Q: How can a binder grip a surface where small nonpolar patches lie scattered among charged side chains?

A: That is the problem posed by this site on YigI, a bacterial medium/long-chain acyl-CoA thioesterase. Covering its hydrocarbon risks cutting nearby charges off from water. The structures here are all predicted, and every change in binding is a computational model's estimate rather than a measurement.

Q: The binder is a nanobody, and numbering is sequential along each chain.

Target: MQLELTQERLDFLEKDFRRGFIEFCGFEVLKAGKGIFASTLKIGDNHKTQDNFIHAGVIATMSDHTAGYAAYTLVPDRKRILSIEFKINFLKPAYGHALRCSSEIISQGKQIIVAQSTVFDIRDTHEKMVSRSTITLMVIDAAKLETKN

Starting nanobody, the first baseline: QVQLVESGGGLVQAGGSLTLSCVASGRTFGILVMGWFRQAPGKEREFVAAINWLIDSTNYADSVKGRFTISRDDAKNTVYLQMNSLKPEETAVYYCAAVRGVFLSEPPEGYDYWGQGTQVTVSS

Co-folded model of the target and the binder:
């Protein structure tokens, strides 16, 4: 059964995206819709390696988190999405002013969702793809993971 | 579901200055590019200035370079247009525009959200 994605659900997911570690890193929502999610990051010194490239961990975190929220658009609020595994290919060095990630759902099963994330390095007037990843996600009931008050 | 509200328009003498404001509200995430357009009676809507605060870039129409400055206040979700040395031919309705995206656009088709406009009248 496929649930309709409401405006209220979208508003929640957009706020929920930016909490904790993700907010600390500075990731922001660019776009959200059914089976899609996109994010941005303005690059500061804290995102860079000693060689002034954007750290691979930043790109990996962005890829994984954005994919998870693409999956959240396809499930009701009683469900949680957990990453099982992902593979990321770092295609080109990133050193631009910002990053953009686009994530989309490739396949949705009852318990397993597969997503793709693509990250772009943002320069002045153009962007360059710097990574591509495939993320395997598991759907589980929130009650199995949360501690009750 | 983005609302843009302009303010700061009015009557000013030629050579004078005016500051326009545009406040964005509602579902404003991902609104990284905002701009100003203007439309004089009987003319097409024309680009004035735009700002992209993801990469800290600005762009201006040639006719206003050096006289107009676009800026933003992230805390207030507000974009400003400082207009100096105003000319009578700059009399128009000024519109705020916005889009979810990471690159500036001069054509009005590149913007998804528009304000109602604010009248600027520059007298001789």
């Amino acid at each position: 059964m496929q649930l309709e994605l409401t405006q209220e659900r979208l508003d929640f997911l957009e706020k929920d995206f930016r909490r904790g570690f993700i907010e600390f890193c500075g990731f922001e929502v660019l776009k959200a819709g059914k089976g899609i999610f996109a994010s941005t990051l303005k690059i500061g010194d804290n995102h860079k390696t000693q060689d002034n490239f954007i750290h691979a961990g930043v790109i990996a975190t962005m890829s994984d988190h954005t994919a998870g929220y693409a999956a959240y658009t396809l499930v009701p609020d009683r469900k949680r999405i957990l990453s099982i595994e992902f593979k990321i290919n770092f295609l080109k060095p990133a050193y631009g002013h910002a990053l953009r990630c686009s994530s989309e759902i490739i396949s949705q099963g009852k318990q397993i969702i597969v997503a793709q994330s693509t990250v772009f390095d943002i320069r002045d007037t153009h962007e360059k793809m710097v990574s591509r990843s495939t993320i395997t996600l598991m759907v589980i009931d929130a009650a199995k993971l949360e501690t009750k008050n | 579901q983005v609302q843009l509200v302009e303010s700061g328009g009015g009557l000013v003498q030629a050579g004078g200055s005016l500051t326009l404001s545009c406040v964005a509200s509602g579902r404003t995430f991902g609104i990284l590019v905002m701009g100003w357009f203007r439309q004089a009676p009987g003319k097409e809507r024309e680009f004035v200035a735009a700002i992209n605060w993801l990469i800290d870039s600005t762009n201006y129409a040639d006719s206003v370079k050096g006289r107009f400055t676009i800026s933003r206040d992230d805390a207030k979700n507000t974009v400003y247009l400082q207009m100096n040395s105003l000319k009578p031919e700059e009399t128009a309705v000024y519109y705020c525009a916005a889009v979810r995206g990471v690159f500036l656009s001069e054509p009005p088709e590149g913007y998804d959200y528009w304000g109602q406009g604010t009248q600027v009248t520059v007298s001789s």

What does the first trial, F103→P in the binder's CDR3, do?

A: It is predicted to be very harmful. F103 rests against target I122, T125, H126 and E127, whereas the proline variant has no reliable placement. Proline offers less surface and constrains the backbone, and either could matter.

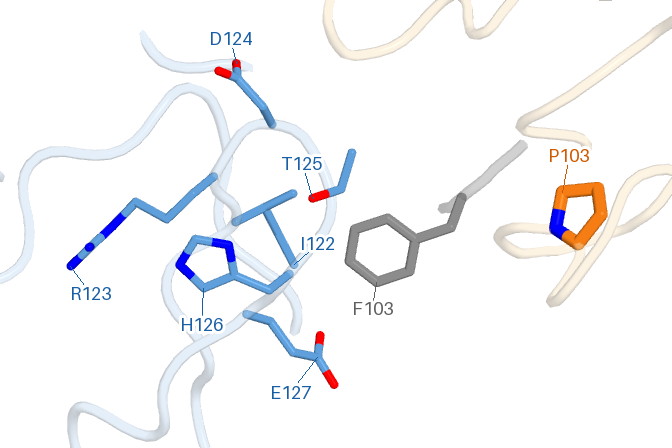
F103→P, laid onto the earlier pose near target I122 and T125 to E127, with the old side chain gray, the new one orange and target residues blue. Dashes in these pictures mark polar contacts in a single prediction; some don't hold up in repeat predictions, and the text doesn't count them.

Q: What about G30→N in CDR1?

A: The prediction is strongly harmful. G30 makes a backbone-to-backbone hydrogen bond with target V29, and with asparagine the model cannot settle on a complex. That close approach may leave little room for a side chain.

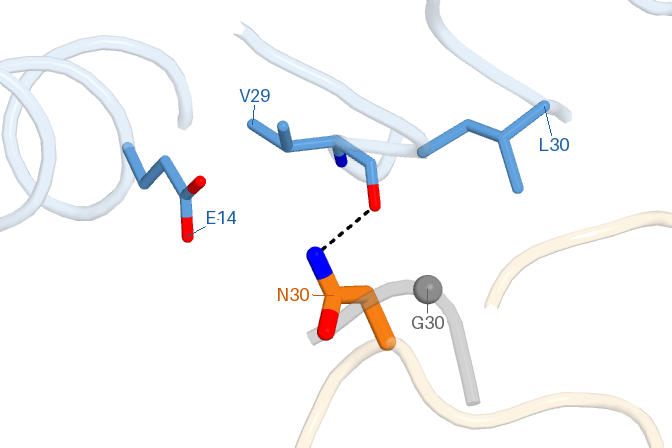
G30→N beside target E14, V29 and L30.

Q: And F29→G, next door?

A: This substitution is predicted to be harmless, though no gain. The ring lies against target E14, V29 and L30, while glycine only grazes V29, so that packing seems dispensable.

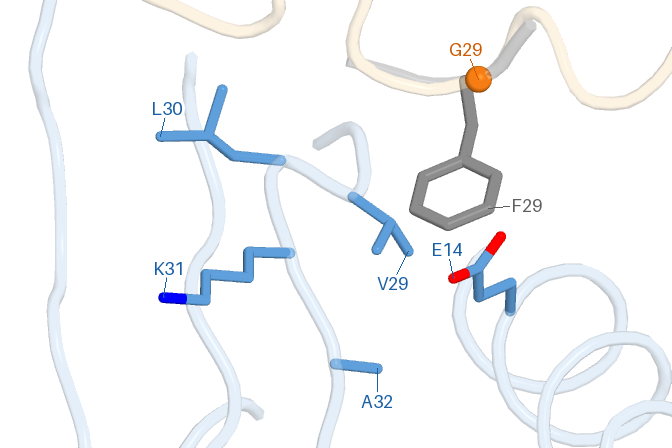
F29→G near target E14, V29 and L30.

Q: How does L54→F in CDR2 fare together with G101→D in CDR3?

A: The pair is predicted to be very harmful. L54 nestles against target T40, K42 and A98, and G101 skims target L30; afterwards no dependable pose emerges. The larger ring or the new charge could be responsible.

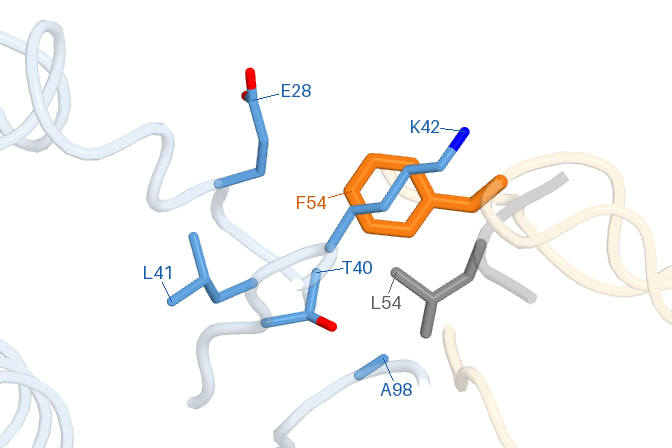
L54→F near target T40, K42 and A98.

Q: What if the binder takes F29→Q?

A: Glutamine is predicted to be harmless, leaving things about level. It only brushes target E14, V29 and L30, where the ring packed, again suggesting a tolerant position.

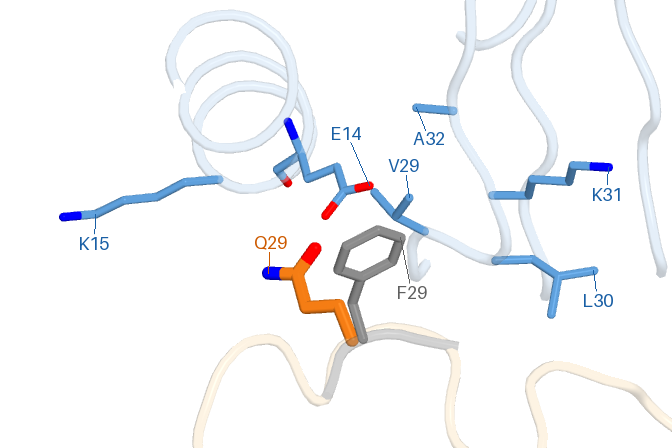
F29→Q near target E14, V29 and L30.

Q: What about M34→T in CDR1 with W53→Y in CDR2?

A: Together they are predicted to be neutral. Neither residue at 34 keeps contact with the target. W53's backbone hydrogen bond to target K42 gives way to a faint touch from tyrosine, so that bond appears inessential.

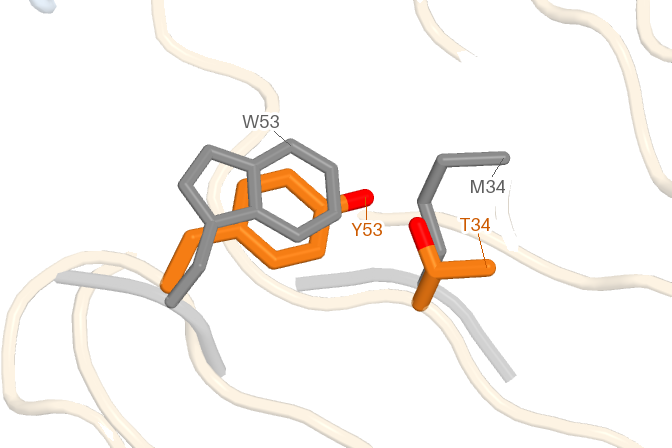
W53→Y and M34→T, with no target residue close enough to be drawn.

Q: How does the binder respond to L54→D?

A: The predicted effect is severely harmful. Leucine's fit against target T40, K42 and A98 is replaced by no credible docking at all. Aspartate might seem a partner for K42, but this spot probably needs hydrocarbon against the lysine's stem and its neighbours.

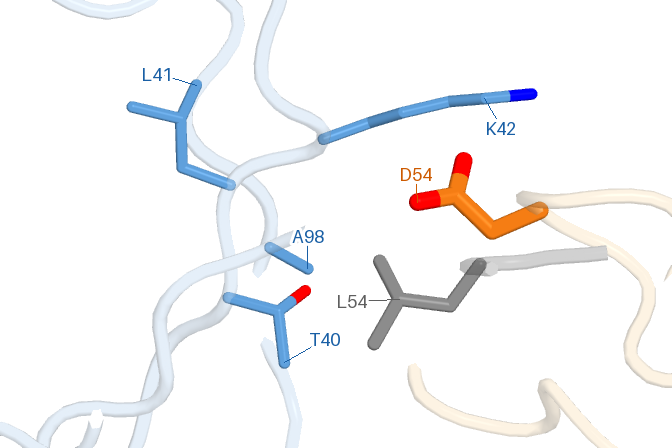
L54→D, laid onto the earlier pose near target T40, K42 and A98.

Q: And R27→W in CDR1 with L54→K?

A: This pairing is predicted to be very harmful. R27 forms salt bridges with target D11 and E14 and leans on Q7 and L10; the variant cannot be placed with confidence. Tryptophan cannot make those bridges, and lysine brings a positive charge toward target K42, but their effects cannot be separated.

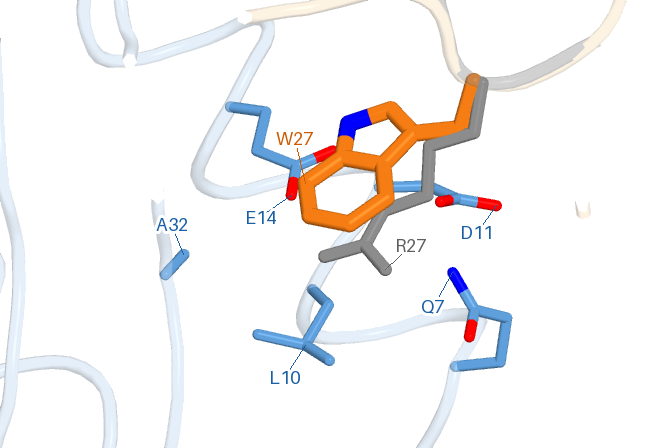
R27→W, laid onto the earlier pose near target Q7, L10, D11 and E14.

Q: What happens with G30→S and G101→S in the binder?

A: They are predicted to be harmful. S30 merely grazes target V29 and L30, without glycine's backbone bond. S101 loses the faint touch on L30, and binder F29 stops packing there too. Crowding at 30 would fit the asparagine result, although 101 may contribute.

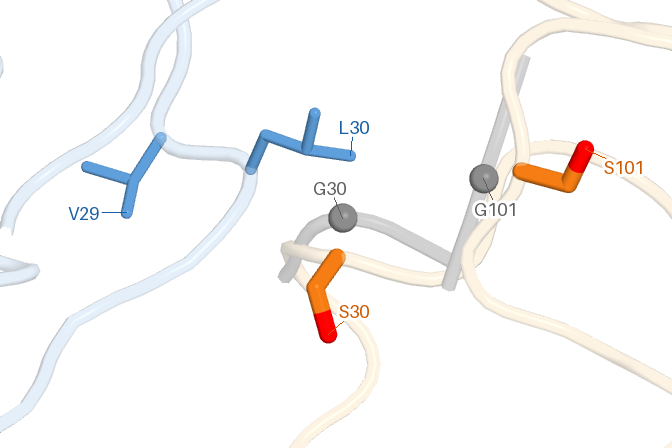
G30→S and G101→S near target V29 and L30.

Q: What does F103→Y do in CDR3?

A: Tyrosine is predicted to be very harmful. Where phenylalanine covers target I122 and T125 to E127, the variant finds no trustworthy pose. The added hydroxyl may lack room or a partner.

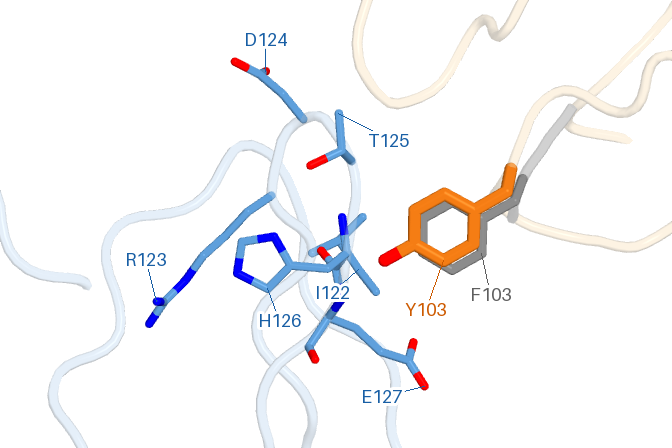
F103→Y near target I122, T125, H126 and E127.

Q: How about the binder substitutions F29→Y and F103→L together?

A: The combination is predicted to be helpful and becomes the baseline. Y29 keeps the ring's contacts with target E14, V29 and L30, and L103 holds T125, H126 and E127 but leaves I122. Elsewhere, binder R27 gains packing on target D11, and binder R100 and V102 reach target L30. The loops may settle better, but neither substitution can be credited alone.

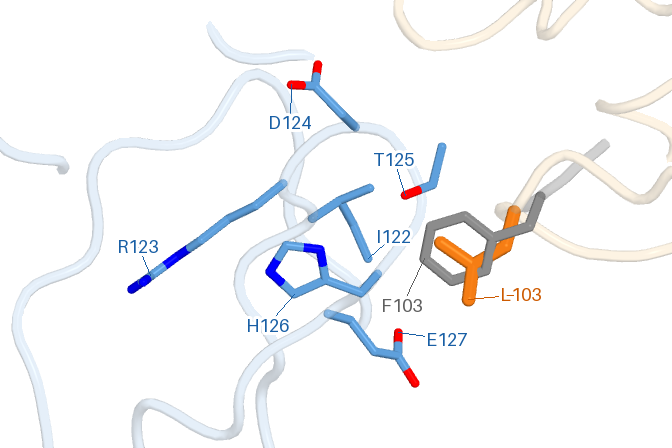
F103→L near target I122, T125, H126 and E127.

Q: On that baseline, what does L32→N in CDR1 do?

A: It is predicted to be helpful and is carried forward. Leucine packed on target T40, while asparagine barely reaches T40 and L30. Binder W53 regains a backbone hydrogen bond to target K42, but binder R100 and V102 lose L30. These mixed changes do not clearly explain the gain.

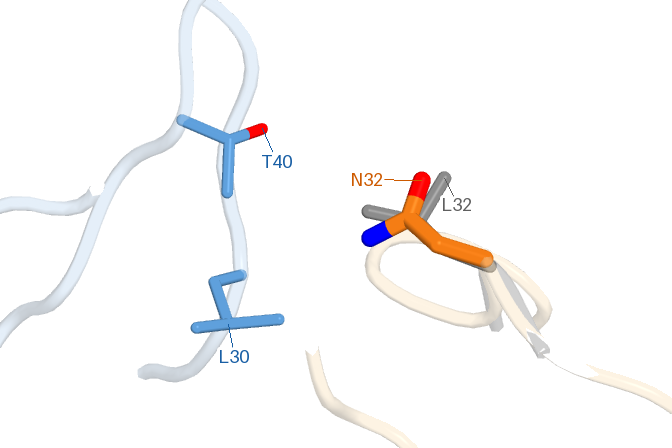
L32→N near target L30 and T40.

Q: And L103→S in CDR3?

A: Serine is predicted to be very harmful. Leucine, now resting on target T125 and H126, gives way to a residue with no lasting contact. Alongside proline and tyrosine, this suggests a need for a sizeable, fully nonpolar side chain.

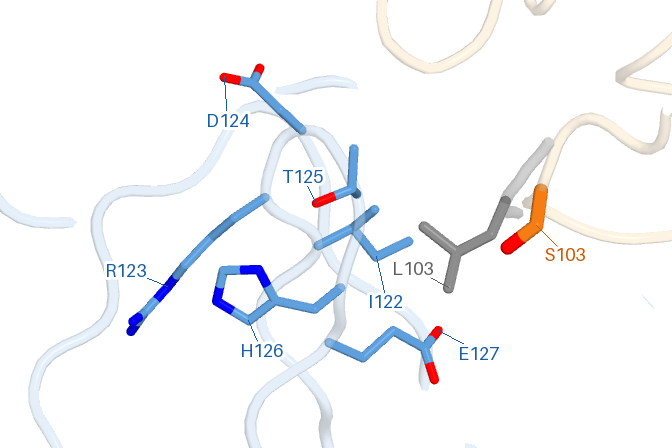
L103→S near target I122, T125 and H126.

Q: What about D56→H in CDR2?

A: The prediction is harmful. Aspartate's salt bridge to target K42 becomes a hydrogen bond with some packing, and binder W53 loses its backbone bond to that lysine. A mostly neutral histidine is probably a poor substitute for the negative charge.

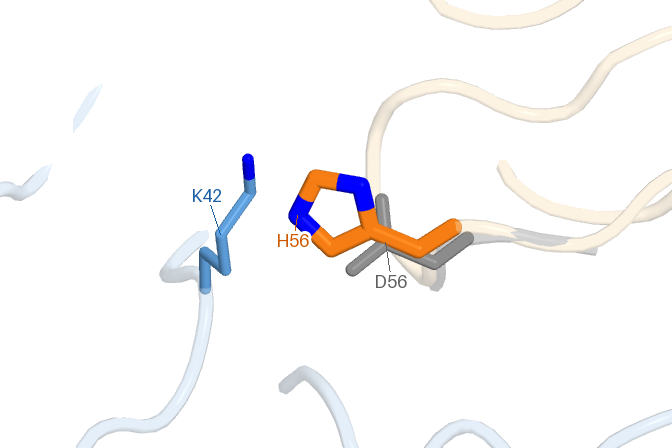
D56→H beside target K42.

Q: How does L104→I in CDR3 fare?

A: Isoleucine is predicted to be helpful and joins the baseline. Neither side chain steadily touches the target, yet binder R100 now packs on target L30 and binder L103 on target I122. Branching nearer the backbone may shape the loop to bring them in.

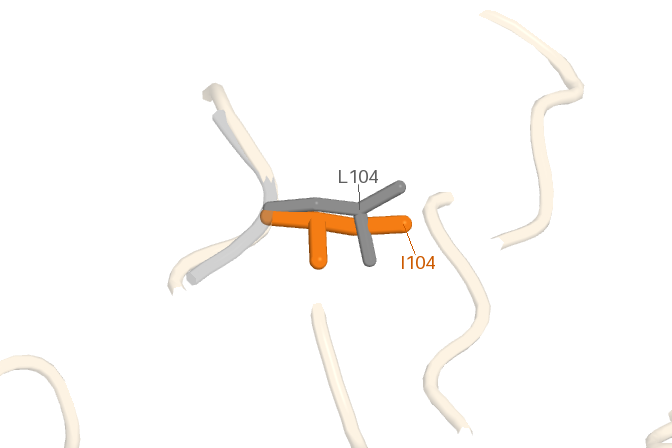
L104→I, with no target residue close enough to be drawn.

Q: And Y29→F in CDR1 with V102→T in CDR3?

A: These are predicted to be harmful, so the baseline stands. F29 keeps target E14 and V29 but loses L30. T102 retains valine's packing on target R100 and I122 and adds a hydrogen bond to E127, which binder L103 also now contacts. The extra bond is no guarantee of improvement, and either substitution could carry the cost.

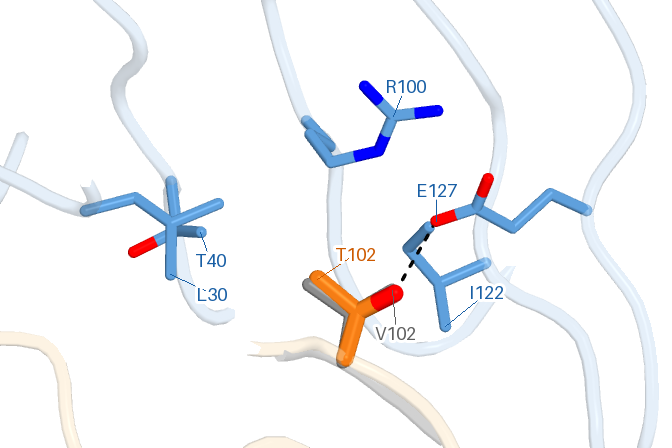
V102→T near target R100, I122 and E127.

Q: Which design is best overall?

A: The one carrying F29→Y, L32→N, F103→L and L104→I. It has a confidently modelled interface and is predicted to bind far better than the start.

Its sequence: QVQLVESGGGLVQAGGSLTLSCVASGRTYGINVMGWFRQAPGKEREFVAAINWLIDSTNYADSVKGRFTISRDDAKNTVYLQMNSLKPEETAVYYCAAVRGVLISEPPEGYDYWGQGTQVTVSS

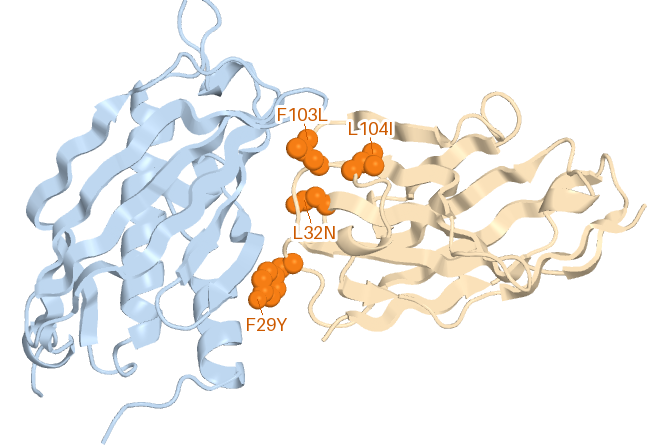
The whole final complex, with the target pale blue, the binder pale orange and side chains that differ from the start as orange spheres.

Q: What does this target want from a binder?

A: The predictions favor well-fitted nonpolar side chains flanked by complementary charges. On the binder, that means leucine at 54 against target T40, K42 and A98, and leucine or phenylalanine at 103 against target I122, T125 and H126. Glycine at 30 allows the backbone bond to target V29, and aspartate at 56 pairs with target K42. Binder R27 bridges to target D11, though it is never varied alone.

Binder position 29 is forgiving, with tyrosine in the best design. Asparagine at 32 and isoleucine at 104 are favored despite little direct contact. The predictions argue against a side chain at 30, charge at 54, losing the acid at 56, and proline or a hydroxyl-bearing residue at 103.